User: The target is Campylobacter carboxy-S-adenosyl-L-methionine synthase CmoA.

Target sequence: MKDEVFNEELIKQFEFDEKVVRVFDDMVTRSVPYYLQNQELIFKILSQILPKNAKVLDLGCSTANTLLALSKRDDLELFGLDNSEQMLNRARIKASDLGVKINLINKNIEDILSLNDSFDAIICSYTLHFIRPLLREDLLQKIYKLLNKNGIFILCEKVLYENKILQKNMIDIDEKYKEVQGYSIYEIAKKGAALKNVLIPFTYDENIKILSNANFKQIDCFFRWANFCSFIAFKL

Starting minibinder: MSQVERVAERFRELARQADEALERGDEVRFRRVLREGLQIYVDAFEENEEIYPELRRLGDPEVNEMLDFIFLFIFENR

Computed backbone of the complex, before any changes:
Amino acid sequence: MKDEVFNEELIKQFEFDEKVVRVFDDMVTRSVPYYLQNQELIFKILSQILPKNAKVLDLGCSTANTLLALSKRDDLELFGLDNSEQMLNRARIKASDLGVKINLINKNIEDILSLNDSFDAIICSYTLHFIRPLLREDLLQKIYKLLNKNGIFILCEKVLYENKILQKNMIDIDEKYKEVQGYSIYEIAKKGAALKNVLIPFTYDENIKILSNANFKQIDCFFRWANFCSFIAFKL
Amino acid sequence: MSQVERVAERFRELARQADEALERGDEVRFRRVLREGLQIYVDAFEENEEIYPELRRLGDPEVNEMLDFIFLFIFENR
């Protein structure tokens, strides 16, 4: 971009894209119920369990909010993986502004075995329900492989209720946090209420089962609000 | 008129335009309306980082619809 006119337009588009990512980050933080409280729980739990100089990987890290919260323990080696370079660019800026080192990786989550590395904790926050259901157990088996012995997996997900009355009530409560897999916003808007359940989340018990099938042990839930659930699981 | 009120008025207009585009099956116009809403929101956010809760606090269904559309539009295009 050596033409002065083209350089100006490229800079304006980059600045707009950066502003959009900042807007998205703000909206997520304000729209996810108890987002900061859940994040603080993850920090407190991991801080007490992780060995000194532990390596922590956040899968689908986006702008690195979770990793930056973990940076309060400054001996942790922090890694973030996301397939959106725009999100990772924002994460780099946020980390630089705070003087925090994070190692950011632009890669698809299905390819995590190519990292040739191992971790003491892996976090997957609001990311697994975007993966096709048939592929989720295979991904969890890969995550298990990447963990060191006694490693910890944190899974934050939206979950379904099997009770149909409660599920309807929870959809009505949580309608502002709609997430759509495979449908465009146009299709959602055109179909109206019929698309309220377009995401393919698992039930609570289905999440427990796929974690167990991937050989995780001592699986438990440490946070729940409506359709939001956070699990901890161990590689023993 | 306050910034919040100016943005809300624009969002009501855009929500009605989005509904009209949906009724006509005009996806191109629907997406153009959402892009305009996103630009307005970005400009407002640059001046006031508290704009999101201030708009929600109005309790206006059309404003809330545009906020939801803008979020999903960004998510789809990330």
């Amino acid at each position: 971009m050596k033409d002065e006119v083209f350089n100006e337009e490229l800079i304006k588009q980059f600045e707009f894209d950066e502003k959009v990512v900042r807007v998205f980050d703000d909206m997520v933080t304000r729209s996810v119920p108890y987002y900061l409280q859940n994040q603080e729980l993850i920090f407190k739990i991991l801080s007490q369990i992780l060995p000194k100089n532990a390596k922590v990987l956040d899968l689908g890290c986006s702008t690195a909010n979770t990793l930056l919260a973990l940076s309060k323990r400054d001996d942790l080696e922090l890694f973030g993986l996301d397939n959106s370079e725009q999100m990772l660019n924002r994460a780099r800026i946020k980390a630089s502004d705070l003087g925090v080192k994070i190692n950011l990786i632009n890669k698809n989550i299905e390819d995590i075995l190519s990292l040739n590395d191992s971790f003491d904790a892996i976090i997957c926050s609001y990311t697994l329900h975007f993966i096709r259901p048939l592929l989720r157990e295979d991904l969890l088996q890969k995550i298990y492989k990447l963990l060191n012995k006694n490693g910890i997996f944190i899974l934050c997900e939206k979950v379904l209720y099997e009770n149909k009355i409660l599920q309807k009530n929870m959809i009505d409560i949580d309608e502002k946090y709609k997430e759509v897999q495979g449908y465009s916003i146009y299709e959602i808007a055109k179909k109206g209420a019929a698309l309220k359940n377009v995401l393919i989340p698992f039930t609570y018990d289905e999440n427990i089962k796929i974690l167990s099938n991937a050989n995780f042990k001592q699986i438990d839930c440490f946070f729940r609000w409506a359709n939001f659930c956070s699990f901890i699981a161990f590689k023993l | 008129m306050s910034q919040v009120e100016r943005v809300a008025e624009r969002f009501r207009e855009l929500a009605r335009q989005a509904d009209e585009a949906l009724e006509r099956g005009d996806e191109v116009r629907f997406r153009r309306v959402l892009r305009e809403g996103l630009q307005i929101y970005v400009d407002a956010f640059e001046e006031n980082e508290e704009i999101y809760p201030e708009l929600r606090r109005l309790g206006d269904p059309e404003v809330n619809e545009m906020l939801d559309f803008i979020f999903l539009f960004i998510f789809e295009n990330r």

Every structure and binding effect discussed here is computed rather than measured.

Does E46W/F73I compromise binding? Binder E46 rests against target K19, while F73 grazes target I185.

Reply: Yes, predicted binding falls sharply. No reliable bound arrangement emerges, so contacts cannot show which swap is responsible.

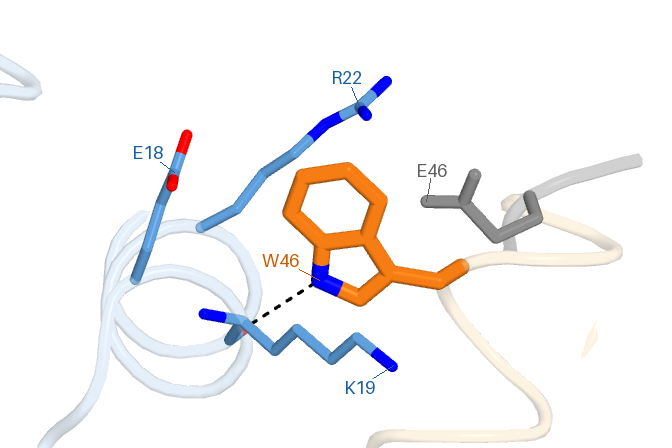
E46W near target E18, K19 and R22, with the old side chain gray, the new one orange and target residues blue. Each close-up shows one of several predicted models, with close polar atoms joined by dashes; the discussion ignores those that don't recur across predictions.

User: Could F30M/F45Y give a tighter hold? F30 touches target I185, Y186 and A189; F45 touches target R22, V23 and D26.

Reply: No, the modelled hold stays similar. The binder shifts, M30 has no lasting contact, and Y45 keeps target V23 and D26. Retaining an aromatic ring probably preserves that packing.

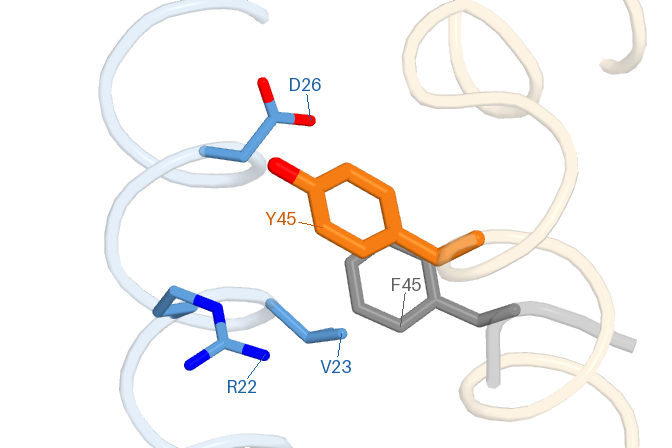
F45Y beside target R22, V23 and D26.

User: What is the net effect of E27V/V42A? E27 lies against target Y186, and V42 against target F16 and K19.

Reply: A net loss in predicted binding. In a shifted pose, V27 only brushes target A194, and A42 keeps just target K19. Alanine may offer too little nonpolar surface, though either swap could be responsible.

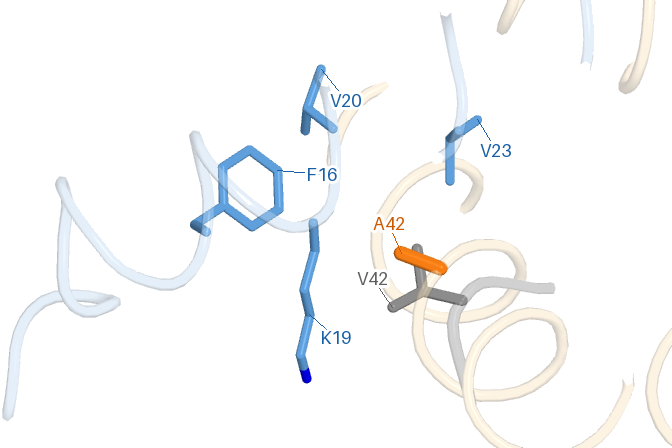
V42A beside target F16, K19, V20 and V23.

User: Does F45L/F71Y weaken binding? F45 covers target R22, V23 and D26; F71, on helix 4, meets target F24, M27 and V28.

Reply: Yes, the predicted loss is large, with no dependable pose. Removing one ring and adding a hydroxyl to another may disturb packing along this target helix.

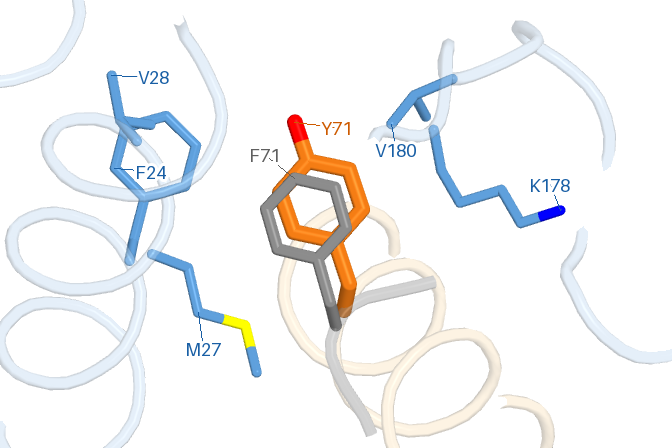
F71Y among target F24, M27, V28, K178 and V180.

User: Could Q39D/F45N tighten the hold? Both sit on binder helix 2, Q39 against target F16 and F45 against target R22, V23 and D26.

Reply: No, a much looser hold is expected, and the binder's placement is uncertain. Short polar side chains plausibly cover target F16 and V23 poorly.

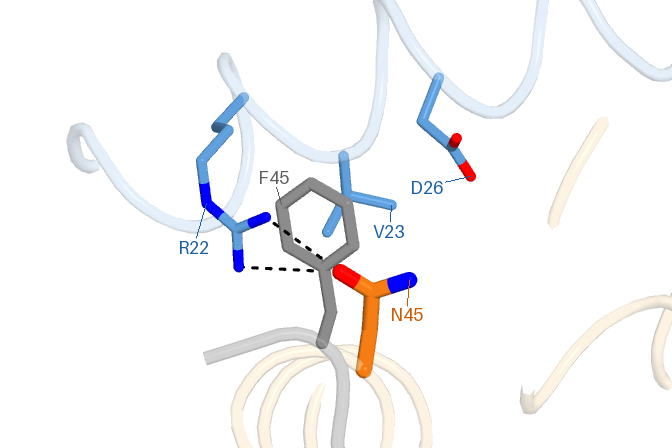
F45N beside target R22, V23 and D26.

User: What does Y41D/V42F do overall? Y41 contacts target V23 and M27, and V42 contacts target F16 and K19.

Reply: It brings a large predicted loss, without a trustworthy pose. Aspartate may put charge against a nonpolar patch, while phenylalanine may crowd its neighbours.

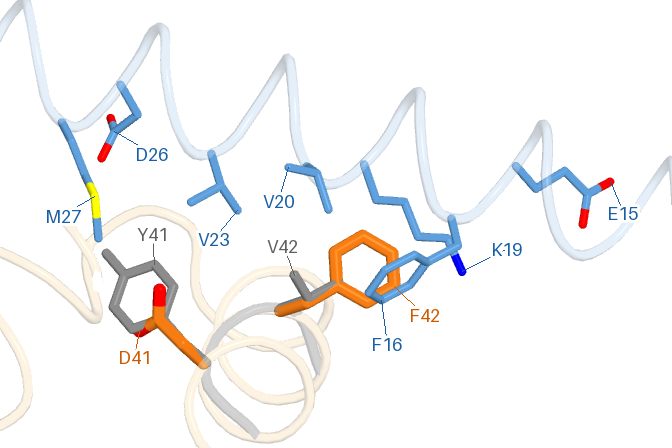
Y41D/V42F laid onto the earlier design's pose, near target F16, K19, V23 and M27.

User: Does L22V/R56M compromise binding? L22, on helix 1, touches target Y186, A189 and K190; R56, on helix 3, has no regular partner.

Reply: No, predicted binding roughly matches the start, which remains the best design so far. V22 keeps the same partners and M56 still has none, which probably explains the tie.

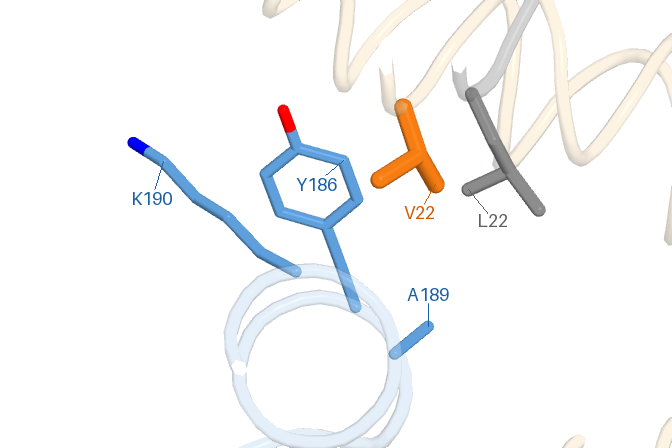
L22V beside target Y186, A189 and K190.

User: Could F45D/R56W strengthen the hold? F45 sits on target R22, V23 and D26, while binder R56 is unengaged.

Reply: No, the computed hold is far looser, with no credible pose. Aspartate may repel target D26. Every step removing the ring at binder position 45 fares badly, suggesting it matters, although each includes a second swap.

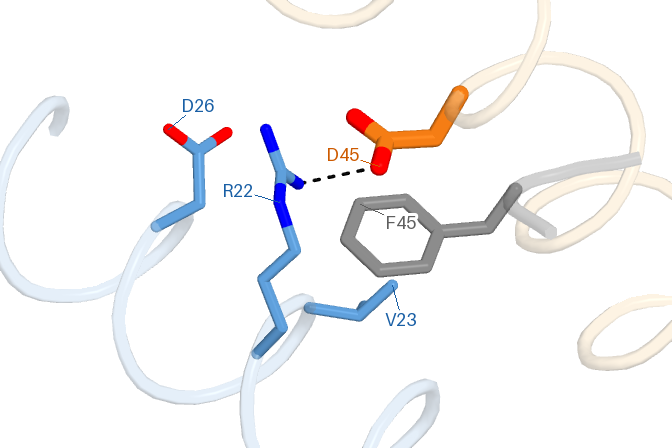
F45D beside target R22, V23 and D26.

User: What is the net effect of E27N/I74M? E27 touches target Y186; I74, on helix 4, touches target V20 and F24.

Reply: A net gain in predicted binding, making this the best design so far. The pose shifts: N27 meets target A194, and M74 reaches target F16, V20, V23, F24 and M27. Binder R31 gains a hydrogen bond, and binder L38 and F73 pick up target F14. Flexible methionine may fill this hydrophobic patch better, but its contribution is not isolated.

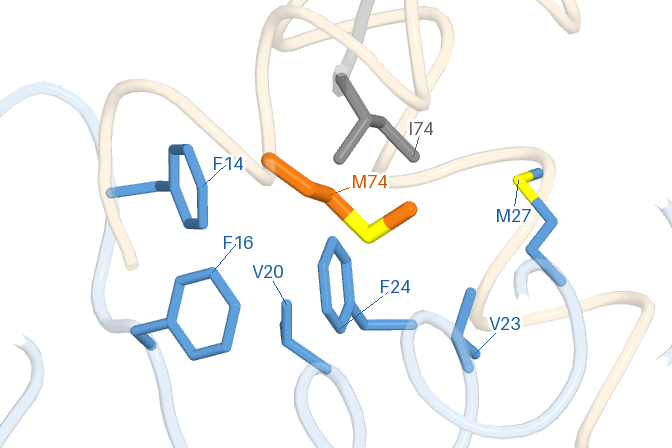
I74M among target F14, F16, V20, V23, F24 and M27.

User: Does adding R31I/R56M compromise that design? R31, on helix 2, forms a salt bridge with target E8 and a hydrogen bond to target A194's backbone. R56 now touches target K178.

Reply: Yes, predicted binding weakens. I31 only skims target N7 and I11, and M56 skims target K178 and E179. Losing R31's polar contacts without gaining solid packing is a plausible cause, though R56M may contribute.

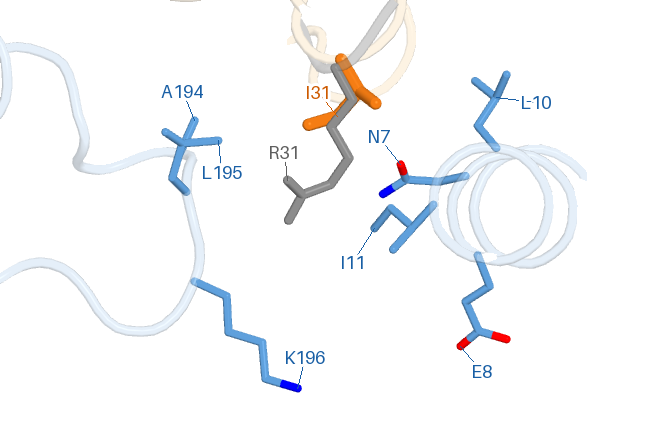
R31I near target N7, E8, I11 and A194.

User: Could R31W/F75V give a tighter hold? R31 has those same links to target E8 and A194; F75 touches target F24, F130 and N197.

Reply: Yes, the modelled hold tightens, and both swaps carry forward. W31 lies against target N7 and L195, while V75 retains target F130. Tryptophan's broad ring may compensate for arginine's lost bonds where isoleucine cannot, but F75V could share the credit.

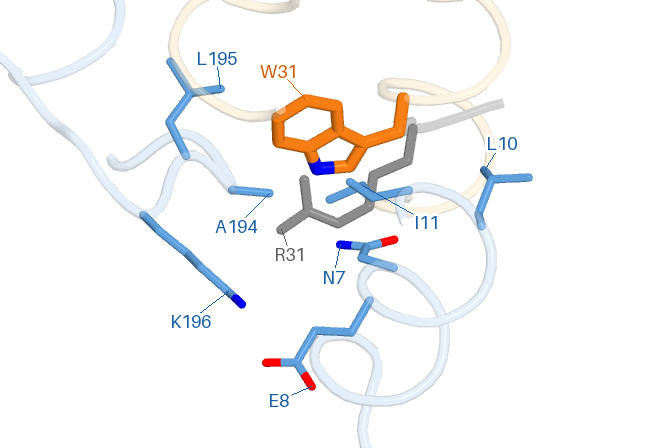
R31W near target N7, E8, A194 and L195.

User: How does binding change with N27E/E49P? N27 rests on target A194; E49, in a loop, lightly touches target D26 and R30.

Reply: There is a large predicted loss. E27 merely grazes target A194 and K196, P49 keeps the faint loop contacts, and binder F45 loses target R22. Charge may suit position 27 poorly, or proline may strain the loop.

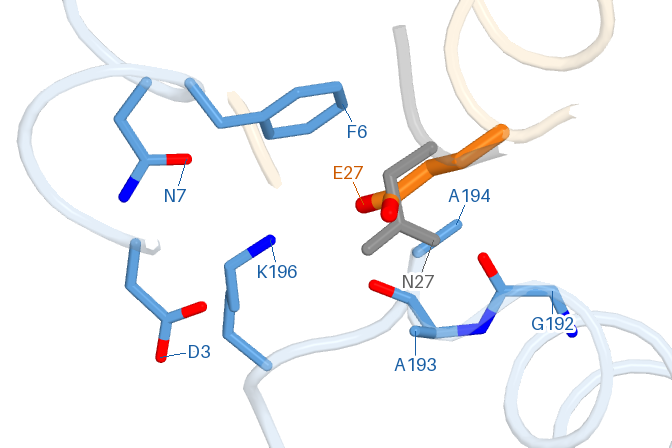
N27E near target F6, A194 and K196.

User: Does L38M/R78N impair binding? L38 touches target F14. The binder's terminal R78 lies against target F16 and M87, pairs with target D82, and hydrogen-bonds through its backbone to target S84.

Reply: Yes, predicted binding is far worse, and no pose is convincing. Asparagine lacks arginine's reach and charge, so losing the salt bridge is a likely factor, though L38M may also matter.

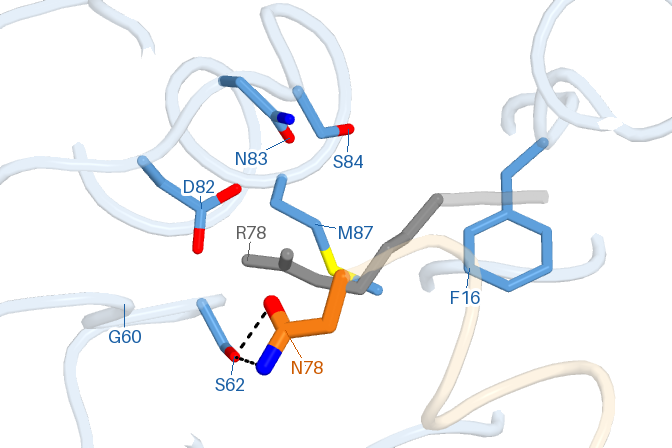
R78N near target F16, D82, S84 and M87.

User: Could R56L/F71H improve the grip? R56 touches target K178; F71 touches target F24, M27, V28 and Q181.

Reply: No, the expected grip stays similar, so neither swap is kept. L56 meets target K176, and H71 retains only target M27. New contacts elsewhere, including binder L22 and F30 against target I188, may compensate.

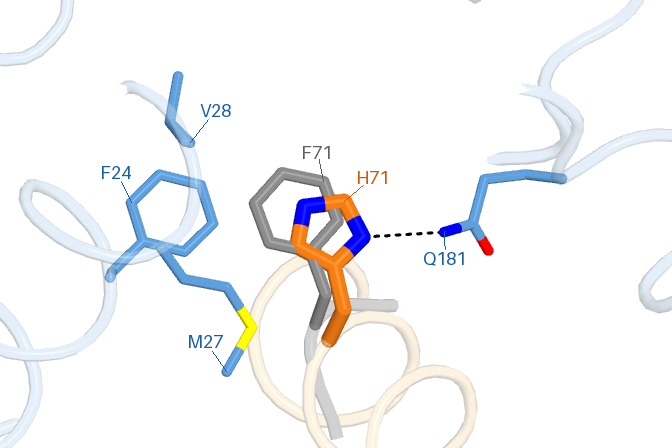
F71H beside target F24, M27, V28 and Q181.

User: What is the net effect of R57A/E76R? R57 has no stable target contact. E76, on helix 4, lies along target L195, K196 and N197, hydrogen-bonding to the latter two.

Reply: A predicted gain, and both swaps are kept. A57 remains unengaged, while R76 hydrogen-bonds to target A194's backbone and touches target V198. Binder D19 gains a salt bridge with target K191. Arginine's length and hydrogen-bond donors may suit this target loop, though an indirect effect of R57A is possible.

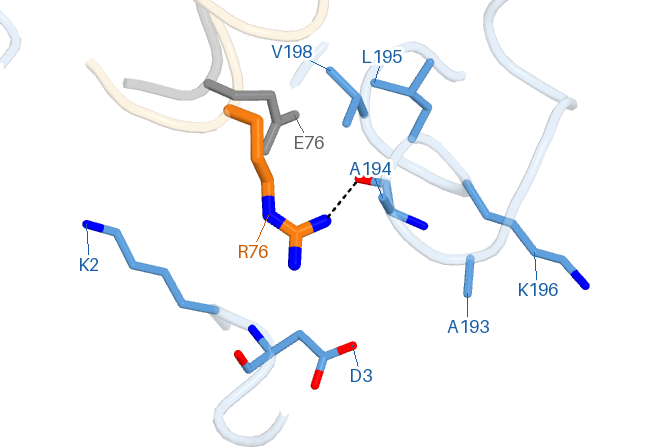
E76R near target A194, L195, K196 and V198.

User: Which design is best overall?

Reply: The one carrying E27N/R31W/R57A/I74M/F75V/E76R. It is predicted to bind far better than the start, with a confidently modelled interface.

Final sequence: MSQVERVAERFRELARQADEALERGDNVRFWRVLREGLQIYVDAFEENEEIYPELRALGDPEVNEMLDFIFLFMVRNR

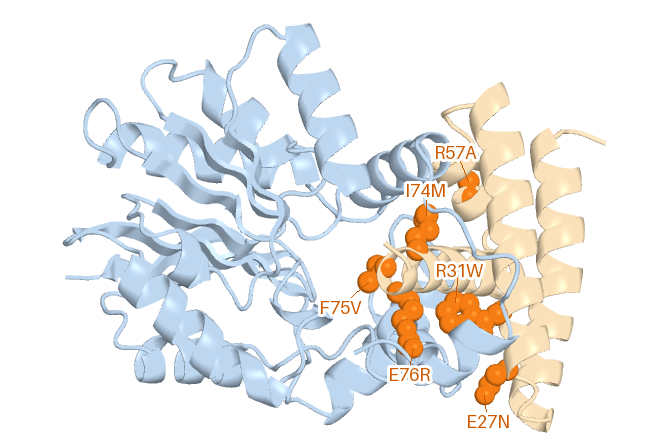
The final complex, with the target pale blue, the binder pale orange and side chains that differ from the start as orange spheres.

User: What does this target want from a binder?

Reply: The predictions favor a hydrophobic face on binder helices 2 and 4 covering target F14, F16, V20, V23, F24 and M27. On the binder, that means nonpolar L38 and V42, aromatic rings at 41 and 45, and flexible methionine at 74. Valine suffices at 75, and histidine is tolerated at 71, at least alongside their companion swaps.

Around that face, they favor neutral asparagine at binder position 27, a broad ring at 31 and arginine at 76, the latter two meeting the target loop around A194. Complementary charges line the edges: binder R78 pairs with target D82, binder E46, E49 and E50 with target R22 or R30, and binder D19 and E65 with target K191.

The changes to avoid in the binder are losing the ring at 45, placing aspartate at 41, shortening R78, and trading polar contacts at 31 for little packing. E46W/F73I, E27V/V42A and N27E/E49P are also disfavored. Because every step pairs two swaps, these preferences for individual positions remain inferences.